Engineer: The target is a 4'-phosphopantetheinyl transferase family protein from Bacteroidaceae: MVLLTEDIWSFNLDAAWQEISGQRREYALKYRTELDRRLCVRAYLLLCEGLRKGYGITSVPLFEFGKYGKPMLVGYPDIHFSISHCPEAVICVLDDNPVGVDIELVSSFDEQVARYAMNQEELRQIKSSSRPDVEFACLWTRKEAVLKQSGFGLSDNVKEVLTAHPLPVETFISRNLHYVYSICRADCNL

The starting design is a nanobody: QVQLAESGGGLVQAGGSLRLSCAASGRISSFMTIGWFRQAPGKERDFVAGIIGSGGTIYYADSVKGRFTITRDNYKNTLYLQMDSLKPEDTAVYYCKGNLAYTGGTPAEDVWGQGTLVTVSS

Predicted structure:
Amino acid sequence: MVLLTEDIWSFNLDAAWQEISGQRREYALKYRTELDRRLCVRAYLLLCEGLRKGYGITSVPLFEFGKYGKPMLVGYPDIHFSISHCPEAVICVLDDNPVGVDIELVSSFDEQVARYAMNQEELRQIKSSSRPDVEFACLWTRKEAVLKQSGFGLSDNVKEVLTAHPLPVETFISRNLHYVYSICRADCNL
Amino acid sequence: QVQLAESGGGLVQAGGSLRLSCAASGRISSFMTIGWFRQAPGKERDFVAGIIGSGGTIYYADSVKGRFTITRDNYKNTLYLQMDSLKPEDTAVYYCKGNLAYTGGTPAEDVWGQGTLVTVSS
Repeated sequence: MVLLTEDIWSFNLDAAWQEISGQRREYALKYRTELDRRLCVRAYLLLCEGLRKGYGITSVPLFEFGKYGKPMLVGYPDIHFSISHCPEAVICVLDDNPVGVDIELVSSFDEQVARYAMNQEELRQIKSSSRPDVEFACLWTRKEAVLKQSGFGLSDNVKEVLTAHPLPVETFISRNLHYVYSICRADCNL
Repeated sequence: QVQLAESGGGLVQAGGSLRLSCAASGRISSFMTIGWFRQAPGKERDFVAGIIGSGGTIYYADSVKGRFTITRDNYKNTLYLQMDSLKPEDTAVYYCKGNLAYTGGTPAEDVWGQGTLVTVSS
């Protein structure tokens, strides 16, 4: 199940504040900007919606965290989810198997950063693109989605994530080209 | 417009330590990439360390790997550079840089801080 919203500013934050967990309120209060607090709360609300629609769960979700910081649901070990957001959108993916999602805004292309993040083949792919900025964001979200699906922390070998973990990854570009997202699902085929 | 402001530069002896801070006037997580660059007198700006994406993947230049540690605090909107085992060749003006994304139809552009001087004496 994939839930995506661009509604960051229209939802009633005060009403939502009363409905989220105390754990989530503490998290949101650490942010100094209203945008970050809204993104934090909106992401949680998408998860609540997904749990209700997909699993009939109406209780307020609580999190525990894996070794590398991946959030997991307290009391529901067989329900997997991944959340990501950018200033324009929030995405939540729920699945019966491990899943990862990453959403990022497209930014100016920085070749120096790309040389540290991408292998030689990926760097050639980016530099030959008509839109290196979009292509970099696509490849980056694919790497992040794979890492999130696997529950691994940030690896010393980020360049080779996609070759070392040849998992199914779908990549989507927004119509206005402002953001991209990638979804990595478990390979359930044997 | 998000602005970046560096602080924490100064004079330190070789082998010493220094911590740089970079305060963002807005969301530090709005930058897809954010990091530190340095410029020694008469040289081009060189990459030092960076963080990519919301997941916070970290990269170091080979010359600082194992000696410098970059961190990002998304709650305080501050980037840090912990510099240990400093050498005279680390003497430079250190700059914080971020790559802003398109927002509301505004073109993406790089944001630079004003720089902070680090001097490492032998």

How does it sit?

Analyst: Every structure and effect on binding here is a computed estimate, with nothing measured. Numbering runs sequentially along each chain, with no antibody scheme.

The binder's M32 in CDR1 and I52 in CDR2 rest against the target's helical F136 and W140. Binder S54 hydrogen-bonds to target D102 and E104, CDR3 follows the target's L105 to S108, and binder R27 and K97 form salt bridges with target D36 and D110, respectively.

Engineer: How is predicted binding affected by I52→T with S54→G?

Analyst: Very negatively, and the variant has no reliable pose. In CDR2, I52 covers the target's V113, F136 and W140, while S54 bonds to its acidic D102 and E104. Threonine offers less hydrophobic surface and glycine has no hydroxyl, so either loss could be responsible.

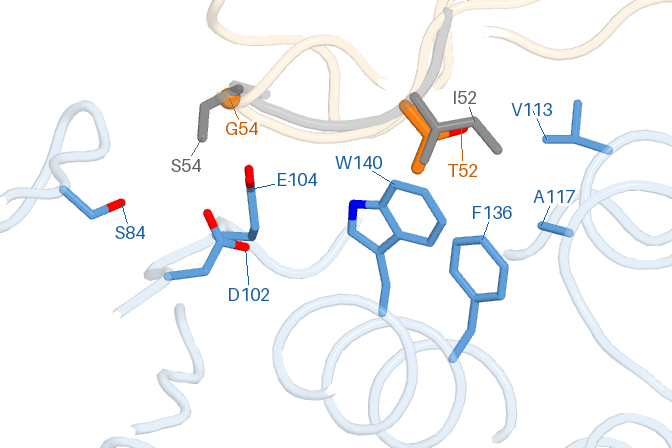
I52→T and S54→G near target E104, F136 and W140, with old side chains gray, new ones orange and target residues blue. In every panel, a dashed line is a polar contact in that particular model; only those that persist from model to model count as bonds in the text.

Engineer: Is the G53→S, L100→Y variant a stronger or weaker predicted binder than the working design?

Analyst: Much weaker, with no dependable placement. G53 in CDR2 grazes the target's E104 and W140, and L100 in CDR3 skims its S107 and S108. Both replacements add bulk, which may not fit, though such light contacts reveal little.

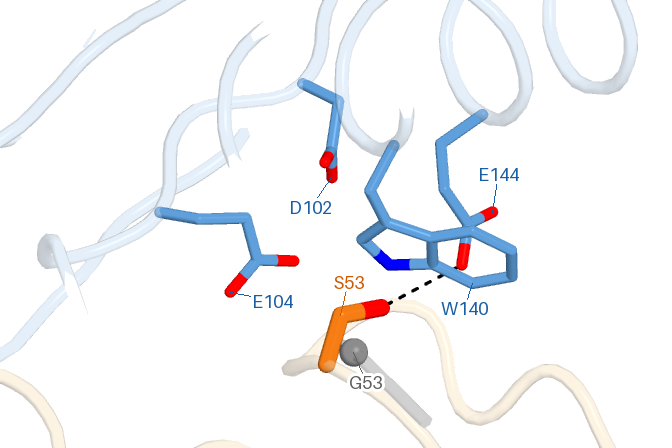
G53→S beside target D102, E104, W140 and E144.

Engineer: Say whether I52→D with G55→D hurts or helps modelled binding.

Analyst: It hurts badly, and no convincing complex emerges. One aspartate replaces the isoleucine on the target's hydrophobic patch, and the other replaces a CDR2 glycine brushing target E144. Burying a charge and pairing like charges are both plausible costs.

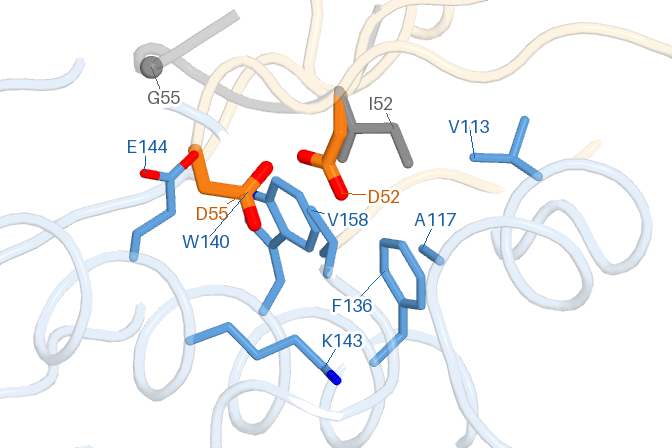
I52→D and G55→D, overlaid on the earlier pose, near target F136, W140 and E144.

Engineer: Quick question: does G55→I with I58→K make the binder bind better in the prediction?

Analyst: Yes, predicted binding goes up, and both mutations enter the working design. Where glycine hardly reached the target's E144, I55 packs against E144, L147 and K148, and the binder's S54 gains hydrogen bonds to E144. Position 58 has no lasting contact either way, so covering that helix is the likelier cause, though it isn't isolated.

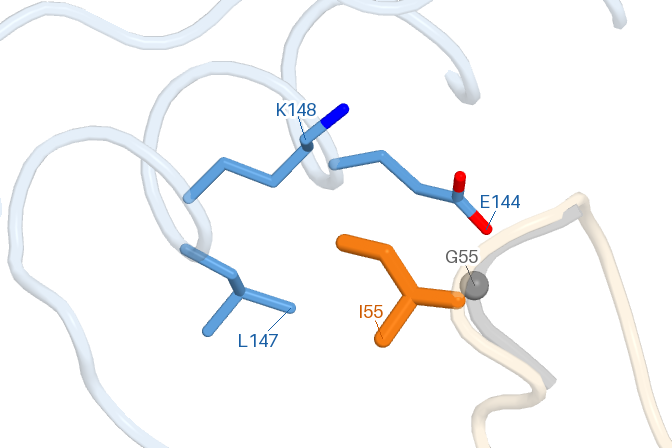
G55→I against target E144, L147 and K148.

Engineer: Should I prioritize G53→Y with N99→Q when choosing binders to make?

Analyst: No, deprioritize it: expected binding falls steeply and the pose is uncertain. Tyrosine puts a ring where glycine just touches the target's E104, W140 and E144. In CDR3, the longer glutamine may misplace the amide that bonds N99 to target S108.

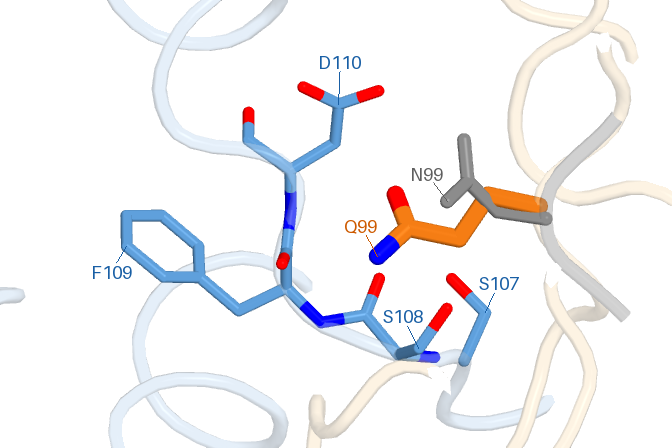
N99→Q, overlaid on the earlier pose, near target S107, S108 and D110.

Engineer: What happens to predicted binding with G53→K and Y59→W?

Analyst: It drops sharply, again without a trustworthy pose. Lysine might seem suited to the nearby target acids, but serine, tyrosine and lysine at 53 all accompany this result, suggesting room only for glycine. Each has a partner mutation, however, and here tryptophan could crowd the target's Y116 and A117, where Y59 rests.

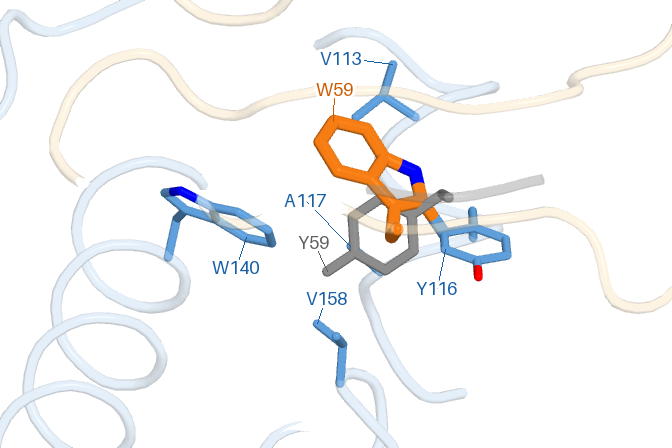
Y59→W near target V113, Y116 and A117.

Engineer: Is the Y59→Q, A108→I variant predicted to be stronger or weaker?

Analyst: Neither, it's about on par, so the working design stays. Q59 still lies against the target's Y116 and A117, suggesting a ring is optional there. In CDR3, A108 packs against target S107 and S108, whereas isoleucine only grazes S108. The binder's S54 loses its bonds to E144 while its framework gains packing on Q112 and V113, changes that may offset each other.

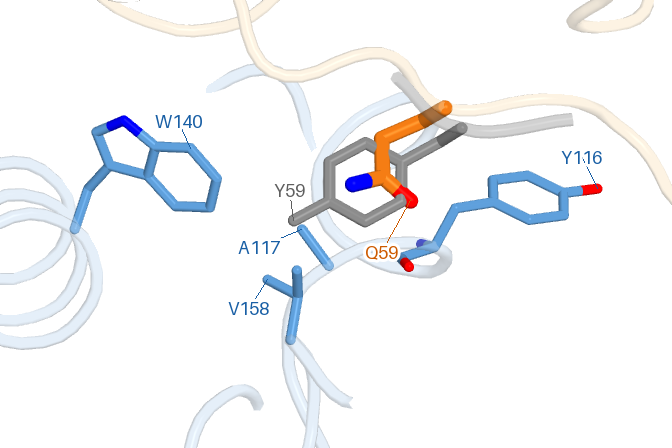
Y59→Q beside target Y116 and A117.

Engineer: Does T57→F with T103→F hurt or help in the prediction?

Analyst: It helps, and both are carried forward. In CDR2, F57 meets the target's W140 and V158 as threonine did, but with more hydrophobic surface. In CDR3, F103 reaches target H178, where threonine had no stable contact. The binder's Y60 also gains a backbone hydrogen bond to Y116. Either ring could account for the gain.

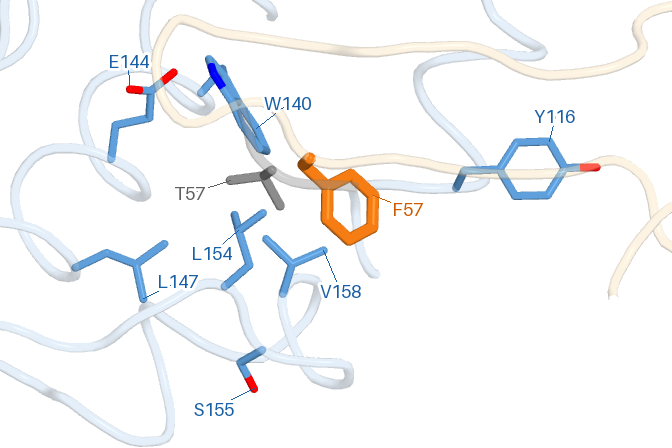
T57→F near target Y116, W140 and V158.

Engineer: Does S30→V with I55→D improve modelled binding?

Analyst: No, it's predicted to bind worse. I55 lies against the target's W140, E144 and L154. Aspartate gains a salt bridge to K148 but sits close to the acidic D102 and E144, and the binder's S54 loses its bonds to both. Repulsion and lost packing probably outweigh the bridge. In CDR1, V30 also gives up serine's faint contact with target P87 and L105.

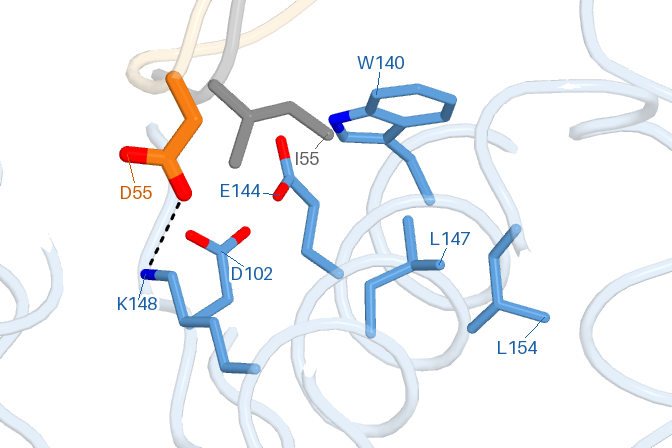
I55→D among target D102, E144 and K148.

Engineer: Should I put I28→R with S30→P high on my list?

Analyst: Yes, predicted binding rises, and both join the working design. I28 had no persistent contact, but R28 forms a salt bridge with the target's D36. The binder's R27 loses that same bridge, so this is really a handover. P30 makes no regular contact, though it may stiffen CDR1. Meanwhile, binder L100 gains a backbone bond to target S108 and Y102 meets H178, so the benefit may be indirect.

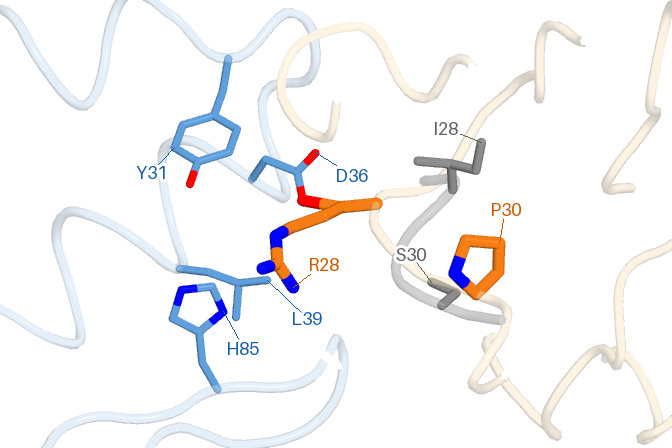
I28→R and S30→P, with the old binder overlaid on the new pose, near target Y31, D36 and L39.

Engineer: How does predicted binding respond to F57→I with D110→E?

Analyst: Negatively. I57 keeps the target's W140 and V158 and adds L147, so its contacts show no obvious defect. In CDR3, the binder's D110 hydrogen-bonds to target S108, which the longer glutamate scarcely touches. That lost bond is a plausible cause, although isoleucine's branched shape could also matter.

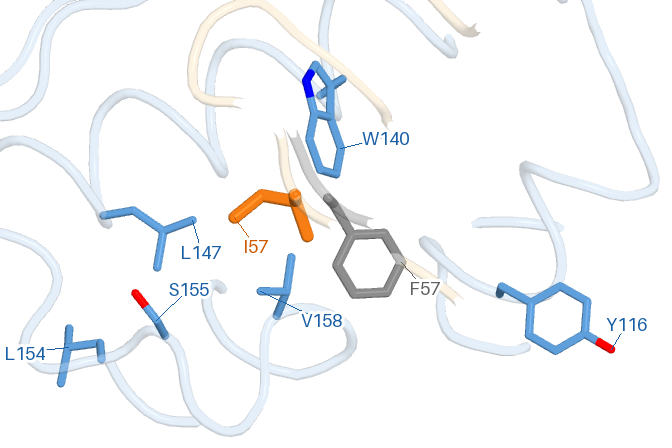
F57→I near target W140, L147 and V158.

Engineer: With R28→F and Y102→F, is the predicted binder stronger or weaker than the working design?

Analyst: Far weaker. Position 28 loses its bridge to the target's D36, position 102 in CDR3 loses H178, and neither phenylalanine finds a steady partner. The binder's R27 reclaims D36, but the pose shifts and its M32 leaves F136, A137 and W140. Losing that hydrophobic seat may matter most.

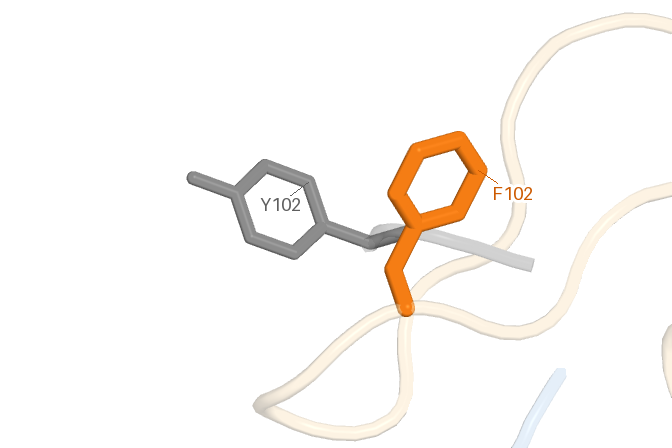
R28→F and Y102→F are the trial's mutations, and this close-up shows Y102→F with the old binder overlaid on the new pose and no target residue close enough to draw.

Engineer: Tell me whether R28→L with L100→S hurts or helps computed binding.

Analyst: It hurts greatly. Leucine cannot pair with the target's D36, though binder R27 again steps in. S100 loses the backbone bond to target S108. Serine has the same backbone groups, so the leucine it replaces may help hold CDR3 in shape, but the two mutations can't be separated.

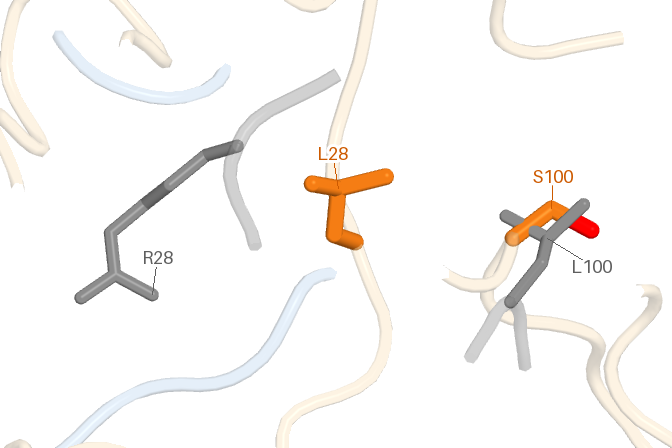
R28→L and L100→S, with the old binder overlaid on the new pose and no target residue near enough to draw.

Engineer: Do M32→Y and I52→Y make it bind better in the prediction?

Analyst: No, far worse, and the binder has no credible placement. M32 and I52 share the target's F136 and W140, and a pair of rigid rings may overfill that space. Threonine, aspartate and tyrosine at 52 all appear in heavy losses, which suggests it needs a medium-sized nonpolar side chain, although none is tested alone.

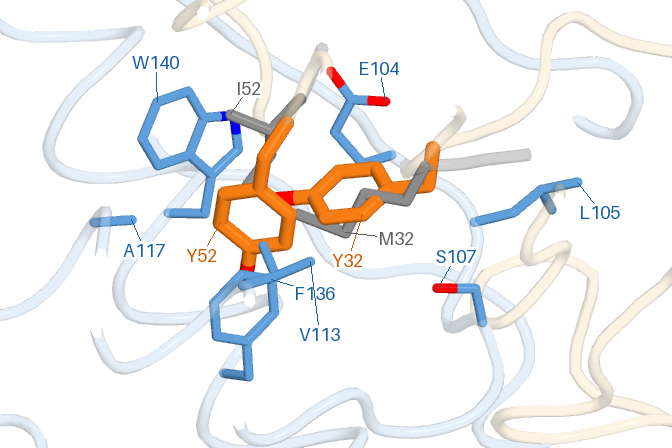
M32→Y and I52→Y, overlaid on the earlier pose, near target V113, F136 and W140.

Engineer: Is I55→G with F57→T worth prioritizing?

Analyst: No, expected binding falls a long way. This restores the starting residues at both sites. G55 only brushes the target's E104 and E144, T57 keeps W140 but loses V158, and the binder's S54 loses its bonds to D102 and E144. Since their earlier partners K58 and F103 remain, this shows that I55 and F57 matter as a pair.

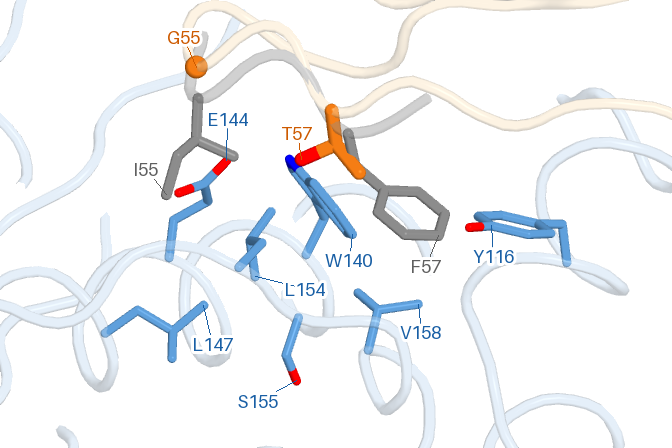
F57→T and I55→G near target W140, E144, L154 and V158.

Engineer: How is modelled binding affected by G56→L with A101→V?

Analyst: Very negatively, with no well-defined pose. G56 in CDR2 lightly touches the target's L154, and A101 in CDR3 nestles against its L105 and S107. Leucine may disturb a turn that needs glycine, or valine may push CDR3 off the target.

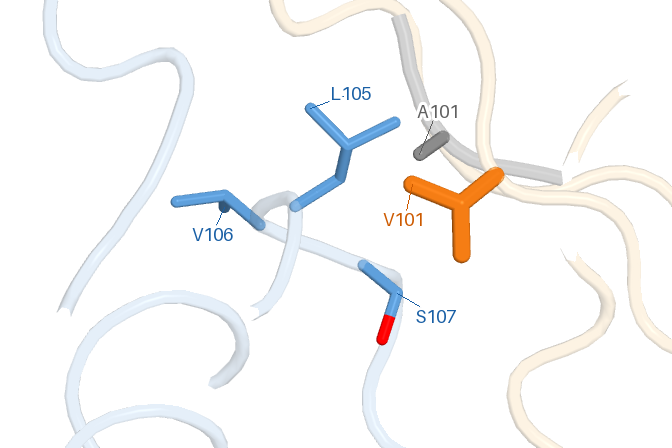
A101→V beside target L105, V106 and S107.

Engineer: Is the F57→L, Y102→T variant a stronger or weaker predicted binder?

Analyst: Stronger, and both mutations are kept. L57 retains the target's W140 and V158 and adds Y116, so a ring seems unnecessary. T102 trades tyrosine's contact with H178 for a backbone bond to V106, packing on S107 and a hydrogen bond to D133, suggesting a small polar residue fits well. The binder's R28 loses its bridge to D36, so that bridge appears dispensable.

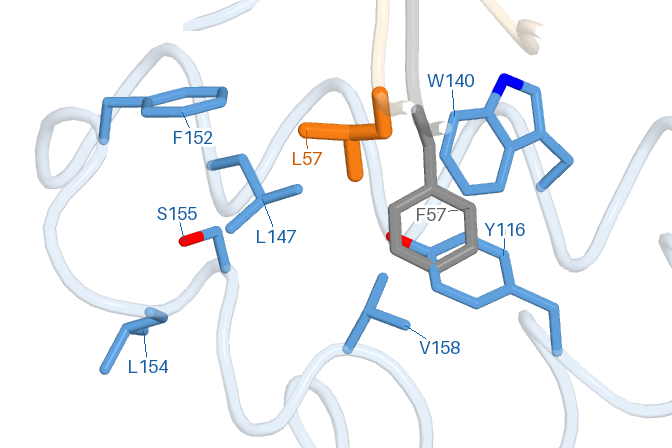
F57→L among target Y116, W140 and V158.

Engineer: Which design comes out best overall?

Analyst: That one, predicted to bind far better than the start, with a confidently modelled interface. It carries I28→R, S30→P, G55→I, T57→L, I58→K, Y102→T and T103→F: QVQLAESGGGLVQAGGSLRLSCAASGRRSPFMTIGWFRQAPGKERDFVAGIIGSIGLKYYADSVKGRFTITRDNYKNTLYLQMDSLKPEDTAVYYCKGNLATFGGTPAEDVWGQGTLVTVSS

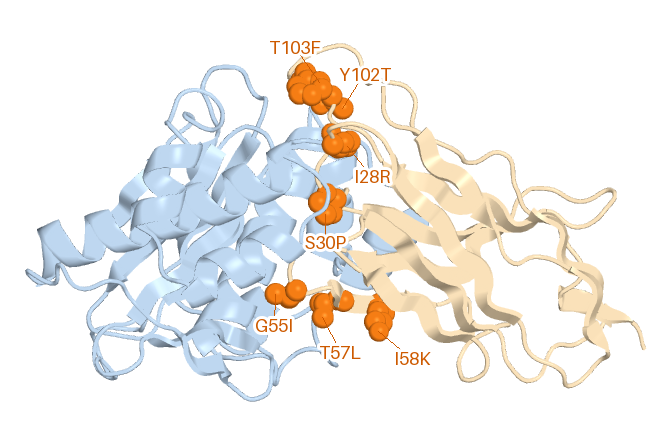
The final complex, with the target pale blue, the binder pale orange and side chains differing from the start as orange spheres.

Engineer: So what does this target want from a binder?

Analyst: The predictions favor nonpolar cover over the target's V113, Y116, F136, W140 and V158, supplied by the binder's M32, I52 and a leucine or phenylalanine at 57. Beside that, they favor isoleucine at 55 against the target helix bearing E144, L147 and K148, with serine at 54 for hydrogen bonding.

Along the target's L105 to S108, they favor a closely fitted CDR3: N99 and the binder's D110 bonding to S108, L100 pairing through its backbone, a small A101, T102 reaching D133, and F103 against H178. Binder K97 keeps its salt bridge to target D110.

They disfavor aspartate at 55, charge or rings on the patch under 32 and 52, replacing the glycines at 53 and 56, and lengthening 99 or 110. Hydrophobic replacements for R28 also fare poorly, though its salt bridge isn't required. Because every trial pairs mutations, each single-position preference remains an inference.